# Substitutions in a minibinder against a KaiC-like protein

The target is a KaiC-like domain-containing protein from a Candidatus Aenigmatarchaeota archaeon.

Target sequence: MDILHEGKNNLLIFLGTEDKYMPKIIEVLKSIDPKIKLCYVCVSTTYDDALSEFEFRGIKKKRLFFIDTLTSHYQKHRKTKTCMFVSSPANLNEIQDTMKKAIIEKGCKIVIFDSVSKLLTYTKPHSIIRLAHKIVIENTKTKTIFILLKSDNIPQEENKQLIKDLAMFADKVIDLDASLIL

Starting binder: SLLERIERVIEEVATAGSEEARDVKAEQFLNLMDEYSEEGATKEELKGLYKRFFDALDEAERRAERRQQ

The predicted pose of the binder on its target:
């Protein structure tokens, strides 16, 4: 839990396995002060699916604000107070701008990207690493969590490069598969 | 040296006039950084080179955008 209070770069990496990581992420989110507002960036799933999963597992909607990168790509979505929609997961500039709005206008203090590895489906590693660099240099009081996945559904060489390079910017890399504290 | 090659790529991205040329330099930069890390470059050295590269890339993009207005 104290991992959110350590470090100077405001970036943490959670490394997990695609089909197994969500229960561990939920445990982390439940351990955070319930007054802290969370921004969840939906790349692996849609806003609707992510919200349903969180409510099923006991995370209250009022704690959450969402950025949906997928839904507007293939359908129109009505406006909601709990989600902003980005036109495409490939538009990293729009995602970053929307993230800034969530921090400033919605008071989010922790941003979770689910998942950065899935961005490789839409963009190149250097663009994602550039985004991470911008997050680090903005020197905000907001912590950002990048979820990176050990997955066979994404480009493997680019994913290995991404994990290695992003670790250079992170305050800590936490392997969710090694979650048991001895 | 590997560092000299990295520094040359940083210089070249600063003058890359097209998005395609900048993408090529970014891919070259990442591959060289991987190699430099494997040779035992410190985290502080690597972070400094990332900053130099992305600053140069940002400036090259701003230059290109002004020319296309």
């Amino acid at each position: 839990m104290d991992i959110l209070h350590e470090g100077k770069n405001n970036l943490l990496i959670f490394l997990g396995t695609e089909d197994k990581y969500m229960p561990k992420i939920i445990e982390v989110l439940k351990s955070i002060d319930p007054k802290i507002k969370l921004c969840y960036v939906c790349v692996s799933t849609t806003y609707d699916d992510a919200l349903s999963e969180f409510e099923f597992r006991g995370i209250k909607k009022k704690r959450l604000f969402f950025i949906d990168t997928l839904t507007s790509h293939y359908q129109k979505h009505r406006k909601t107070k709990t989600c902003m929609f980005v036109s495409s997961p490939a538009n990293l500039n729009e995602i970053q701008d929307t993230m800034k709005k969530a921090i400033i206008e919605k008071g989010c203090k922790i941003v979770i990207f689910d998942s950065v590895s899935k961005l490789l489906t839409y963009t190149k590693p250097h663009s994602i690493i550039r985004l991470a660099h911008k997050i680090v240099i903005e020197n905000t009081k907001t912590k950002t969590i990048f979820i990176l996945l050990k997955s066979d559904n994404i480009p493997q060489e680019e994913n290995k490069q991404l994990i290695k390079d992003l670790a250079m910017f992170a305050d800590k890399v936490i392997d969710l598969d090694a979650s048991l504290i001895l | 040296s590997l560092l000299e090659r990295i520094e040359r790529v940083i210089e070249e991205v600063a003058t890359a006039g097209s998005e395609e040329a900048r993408d090529v330099k970014a891919e070259q930069f990442l591959n060289l950084m991987d190699e430099y890390s494997e040779e035992g470059a410190t985290k502080e050295e690597l972070k400094g080179l990332y900053k130099r590269f992305f600053d140069a890339l940002d400036e090259a993009e701003r230059r290109a955008e002004r020319r296309q207005q």

All structures and binding changes below are computed predictions, not laboratory measurements.

## Binder helices 2 and 3

The mutant D34A/D58F is predicted to be very harmful. On helix 2, A34 removes a negative charge close to target D165 and only grazes target Q161. On helix 3, F58 trades a salt bridge with target R130 for packing against target K134 and I137. Binder E27 and K43 also lose contacts, and the cost cannot be assigned to either substitution. The starting binder remains the template.

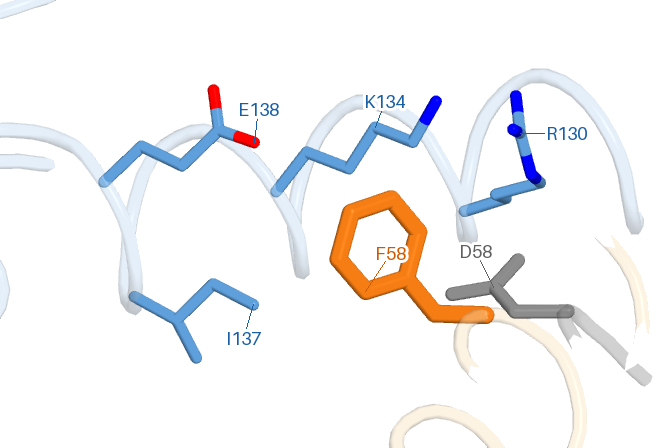
D58F near target R130, K134 and I137, with the old side chain gray, the new one orange and target residues blue. Here and below, any dashes link polar atoms that lie close in one sampled model; the discussion ignores those that don't recur across predictions.

F54A is predicted to be strongly deleterious. The F54 ring on helix 3 rests against target I129, R130 and H133, and without it the binder finds no reliable placement. A methyl group is probably too small to cover this patch.

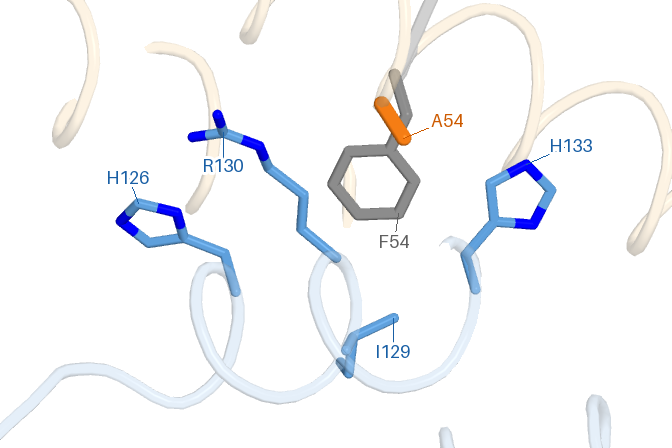
F54A beside target I129, R130 and H133.

A large loss is also predicted for A26N/L30F, both on helix 2. N26 keeps alanine's contact with target H126 and adds a hydrogen bond to it. F30 still meets target H126 and I129 but no longer reaches P125, and binder E27 loses its salt bridge with target K124. Larger side chains may fit poorly here, though neither is tested alone.

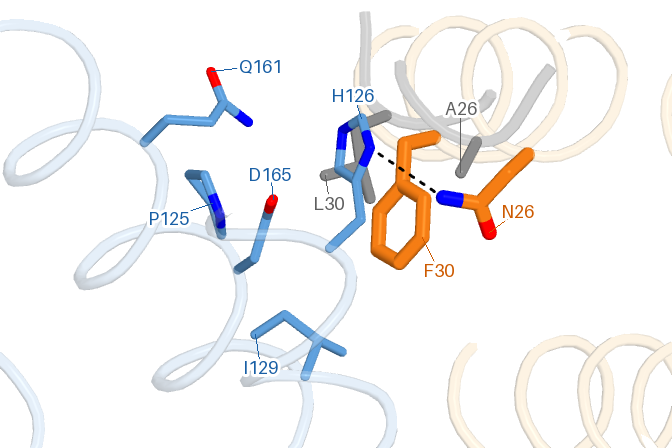
A26N and L30F facing target P125, H126 and I129.

## Position 50 and its surroundings

Y50F is predicted to be beneficial and becomes the template. Like the tyrosine, F50 on helix 3 lies against target I129, M168 and F169. Binder M33, D34 and S37 now touch target M168, while the E27 salt bridge lapses. This largely nonpolar patch plausibly prefers a side chain with no hydroxyl to bury.

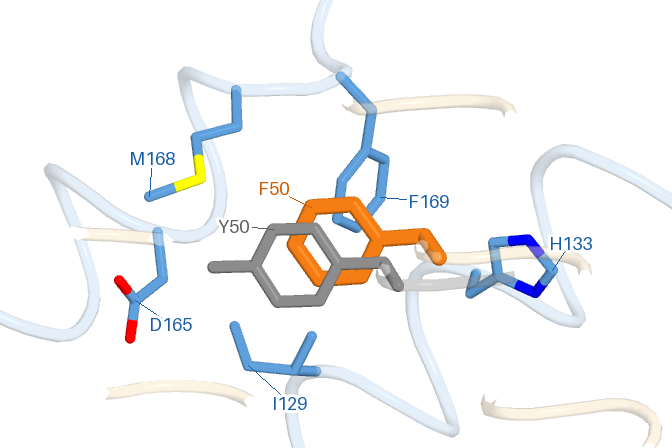
Y50F among target I129, M168 and F169.

D23S/K47R/F50M is predicted to be very harmful. S23, on helix 2, replaces a salt bridge to target K124 with hydrogen bonds to target K124 and H126. On helix 3, R47 retains contact with target F169, bonds to its backbone and reaches target N9, while M50 keeps the partners of F50. These contacts do not explain the loss.

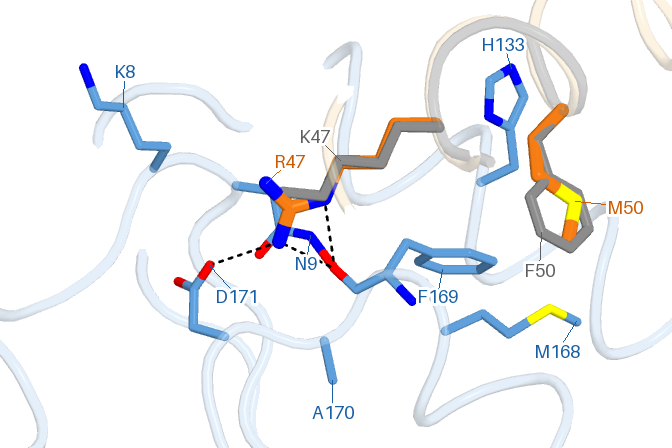
K47R and F50M near target N9, M168 and F169.

The mutant D23S/M33K is predicted to be helpful, and both substitutions enter the template. S23 gives up the salt bridge with target K124 and hydrogen-bonds to target H126. On helix 2, K33 exchanges methionine's packing on target M168 for a salt bridge with target D165, despite the like charge of target K164 nearby. Binder D34 also pairs with K164. Better charge matching may contribute, but neither substitution is isolated.

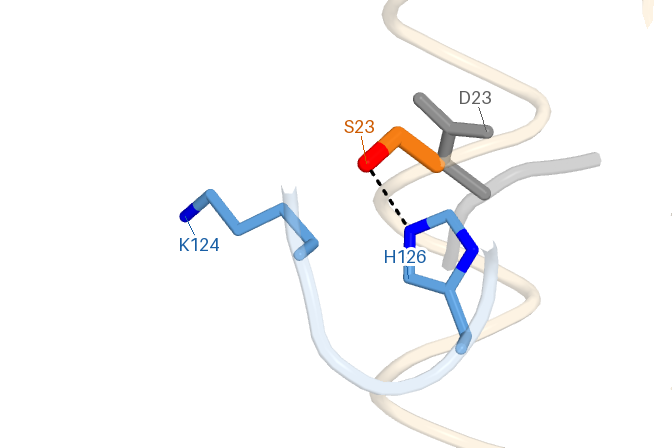
D23S next to target K124 and H126.

For F50M/D55N, the prediction is strongly deleterious. M50 stays against target D165, M168 and F169 but loses target I129. Further along helix 3, N55 forms a hydrogen bond to target H133, where the aspartate has no stable partner. Thinner packing at position 50 is a possible cause in this background, but the effects cannot be separated.

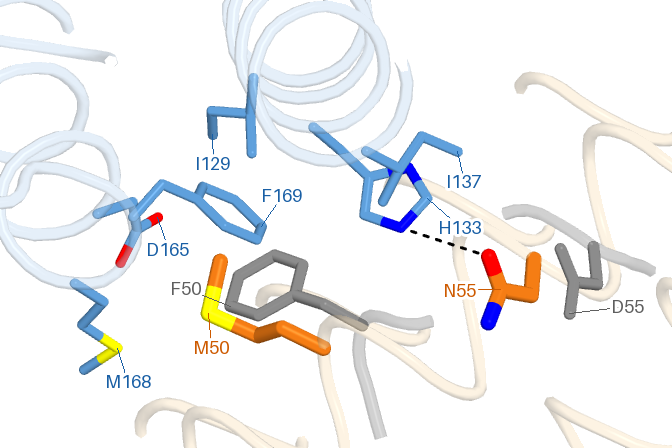
F50M and D55N near target I129, H133, M168 and F169.

## The face opposite target R130 and H133

E61Q is predicted to be harmful. E61, late in helix 3, forms a salt bridge with target R130, whereas glutamine offers only a hydrogen bond. The two side chains are nearly the same size, so the negative charge itself appears to matter.

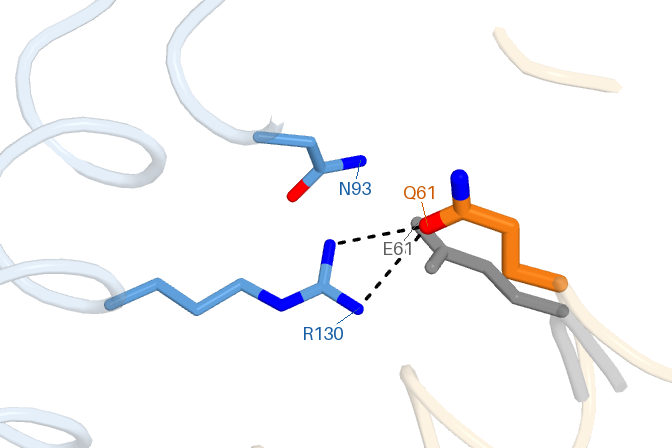
E61Q facing target R130.

L30A/F50N/D58G is predicted to be severely deleterious and leaves the binding mode uncertain. In the template, L30 covers target H126 and I129, F50 sits against target I129, D165, M168 and F169, and D58 pairs with target R130. The mutant strips nonpolar surface from both helices and removes a charge. Any of these could be costly, as could the helix-weakening glycine.

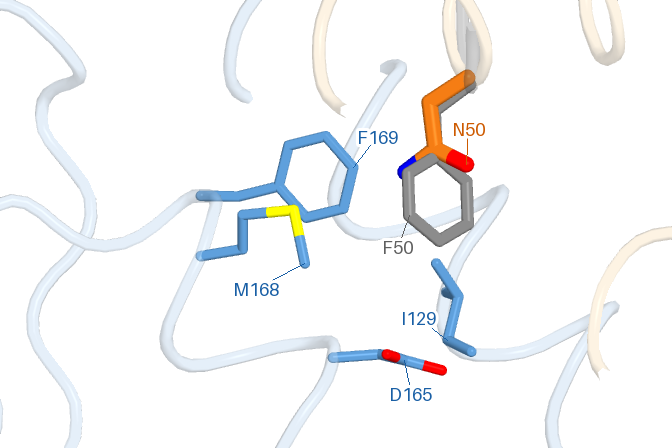
F50N overlaid on the template's pose, with target I129, M168 and F169.

A26W/K43Y/F54N is likewise predicted to be very harmful, with no dependable complex. Bulky rings replace A26, which touches target H126, and K43, which lies on target M168. Given the F54A result, swapping the F54 ring for a small polar amide could be sufficient cause, so little is learned about the other positions.

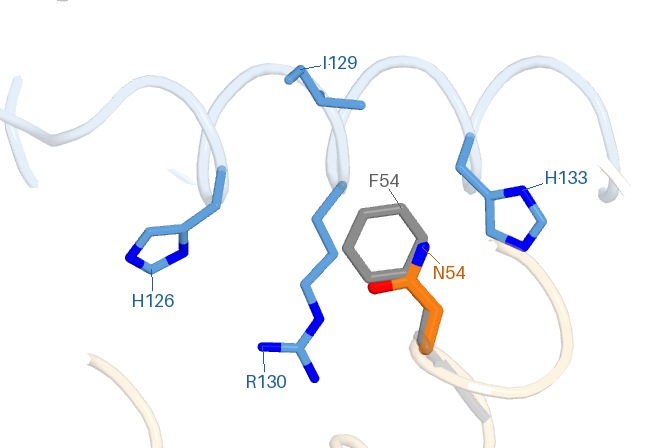
F54N overlaid on the template's pose, with target I129, R130 and H133.

K43I/K51Q, both on helix 3, is predicted to be neutral, and the template is unchanged. I43 takes over the lysine's packing on target M168, and Q51 hydrogen-bonds to target H133 where K51 leans against it. Neither positive charge seems essential.

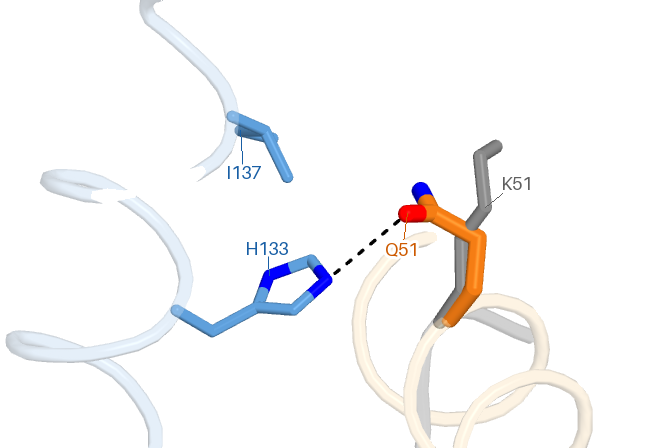
K51Q beside target H133 and I137.

The prediction for E27H/F54A is very harmful, and no convincing complex forms. H27 replaces a glutamate that pairs with target K124 in the current template, and A54 removes the ring from target I129, R130 and H133. F54A has already proved this damaging alone in the predictions, so the effect of H27 is hidden.

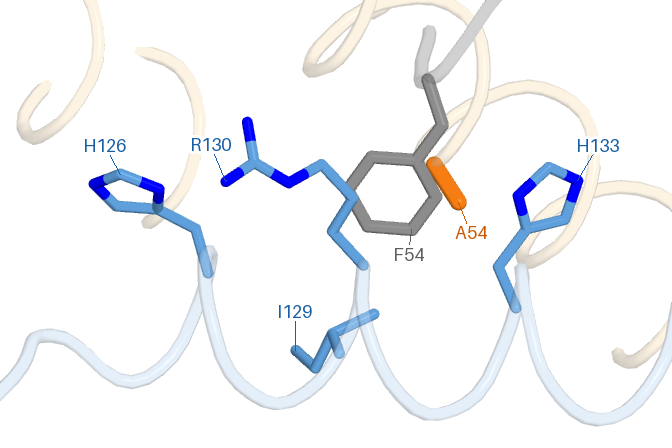
F54A with target H126, I129, R130 and H133.

F54S is predicted to be strongly deleterious too, leaving the binder without a settled position. Serine is small and polar, and presumably cannot replace the broad contact between the ring and target I129, R130 and H133.

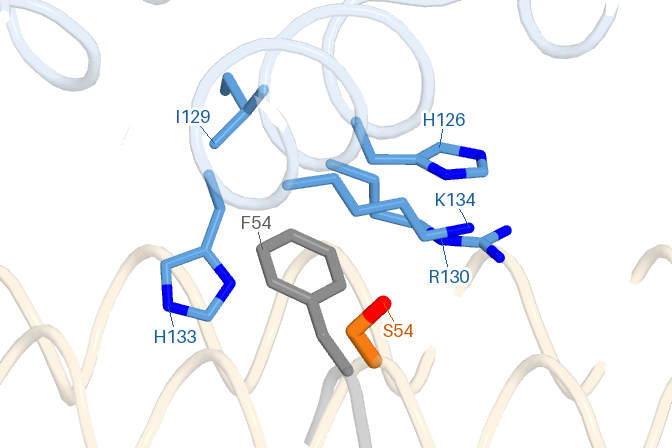
F54S opposite target I129, R130 and H133.

## The polar edge of helix 2

S23E/E27Q is predicted to be harmless but brings no gain, so it is not kept. E23 loses the serine's hydrogen bond to target H126 and merely brushes that residue and target K124. Q27 drops the salt bridge to K124 and finds no lasting partner. The polar links to this end of the site look dispensable.

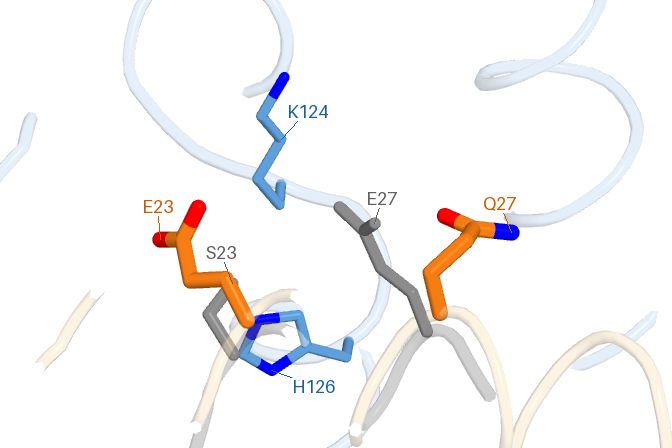
S23E and E27Q near target K124 and H126.

S23A/D34K/R66A comes out neutral in the prediction and is also set aside. A23 cannot hydrogen-bond to target H126, and position 66, on helix 3, has no stable target contact before or after. K34 rests on target Q161, giving up the aspartate's hydrogen bond to it and its salt bridge with target K164. It also removes a like charge near target D165, so gains and losses may cancel.

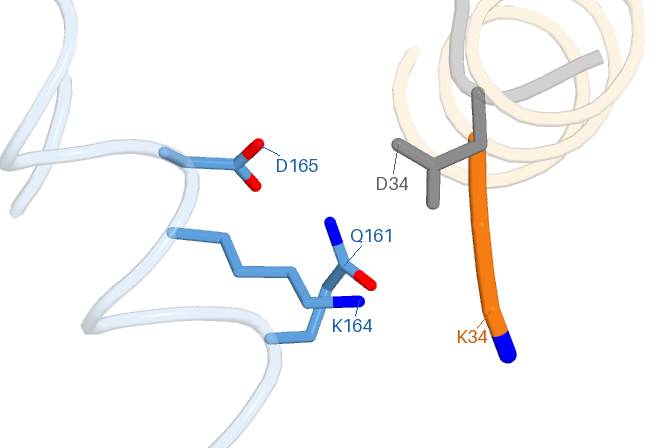
D34K among target Q161, K164 and D165.

## Around target F169 and D165

F50M/K51W/A60G, all on helix 3, is predicted to be beneficial and becomes the template. M50 holds target D165, M168 and F169 but again loses target I129. Where K51 touches only target H133, W51 spreads across target H133, V136 and F169 and hydrogen-bonds to the backbone of target M168. Position 60 has no steady contact either way. Binder E19 gains a salt bridge with target R130, while S23 and D34 lose their bonds to target H126 and K164, respectively.

Both earlier mutants containing F50M fare much worse, so the tryptophan is the likeliest source of the gain, perhaps helped by a flexible methionine beside it. No mutant isolates it, however.

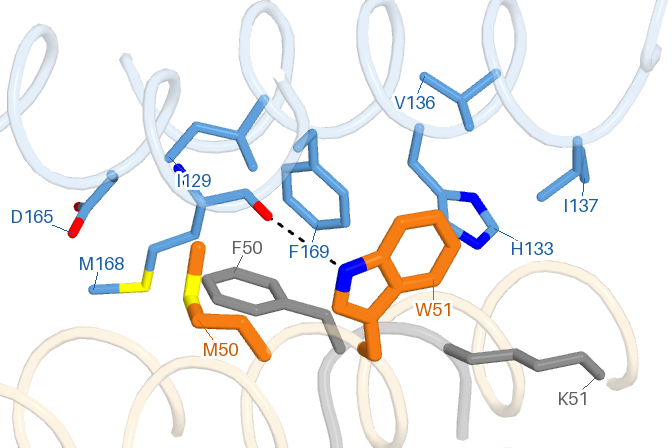
F50M and K51W against target H133, V136, M168 and F169.

L30Y/F54I/L57I is predicted to be highly deleterious, and no trustworthy arrangement emerges. Y30 puts a larger, more polar group where leucine meets target H126 and I129. I54 replaces the ring that now spans target I129, R130, H133 and F169, and I57 reshapes the side chain lying along target R130. Both isoleucines are nonpolar, which suggests that shape matters too, though the substitutions share the blame.

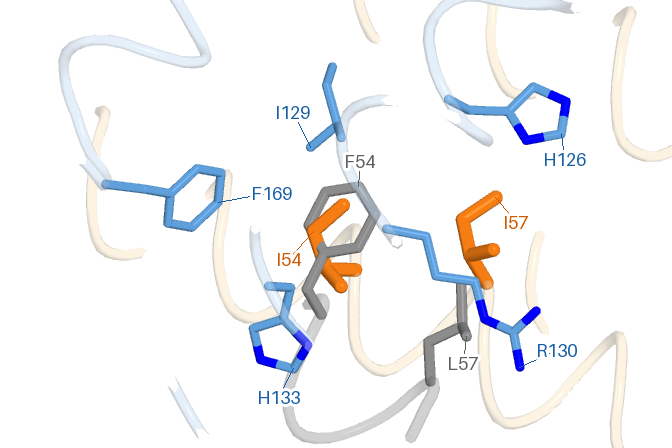
F54I and L57I near target I129, R130, H133 and F169.

K33N is predicted to be neutral, so the template keeps K33. The lysine's salt bridge with target D165 disappears, and asparagine makes no persistent contact in its place. That bridge apparently adds little in this template, which cautions against crediting it for the earlier D23S/M33K gain.

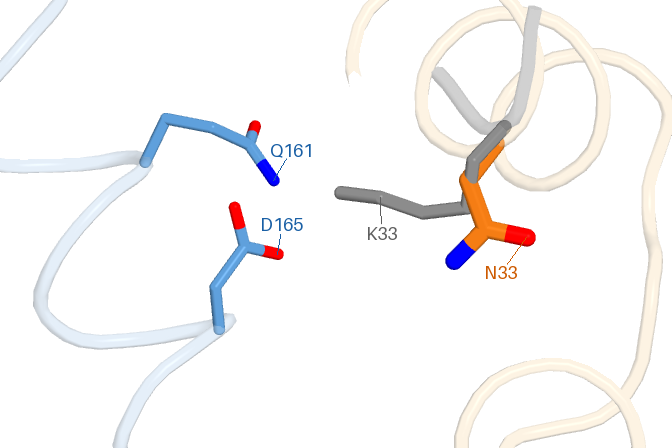
K33N near target Q161 and D165.

## What the target asks of a binder

The best design carries D23S/M33K/Y50M/K51W/A60G relative to the start. It is predicted to bind far better than the starting binder, with a confidently modelled interface.

Final binder: SLLERIERVIEEVATAGSEEARSVKAEQFLNLKDEYSEEGATKEELKGLMWRFFDALDEGERRAERRQQ

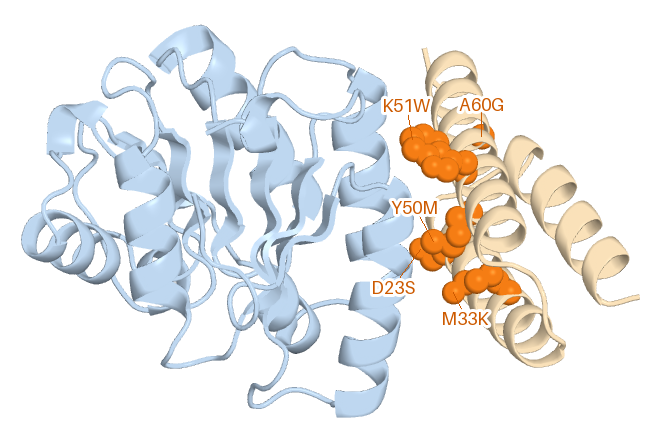
The final complex, with the target pale blue, the binder pale orange and side chains that differ from the start as orange spheres.

The predictions favor a nonpolar, aromatic-rich face on binder helix 3. F54, over target I129, R130 and H133, has the clearest support, since every mutant that replaces it fares far worse. Against target M168 and F169, position 50 does better with phenylalanine than tyrosine, and methionine succeeds only in the mutant that also carries W51 and G60. That tryptophan extends the packing to target V136. Position 61 favors a negative charge for target R130, and the best design also pairs it with target K134.

Binder A26 and L30, beside target H126, and L57 and D58 on helix 3 are best left as they are, although they are changed only in combinations. Positions 23, 27, 33, 34 and 43 tolerate at least some substitutions. The predictions argue against small or polar side chains at 54, neutralizing E61, and trusting an extra hydrogen bond to make up for disturbed packing.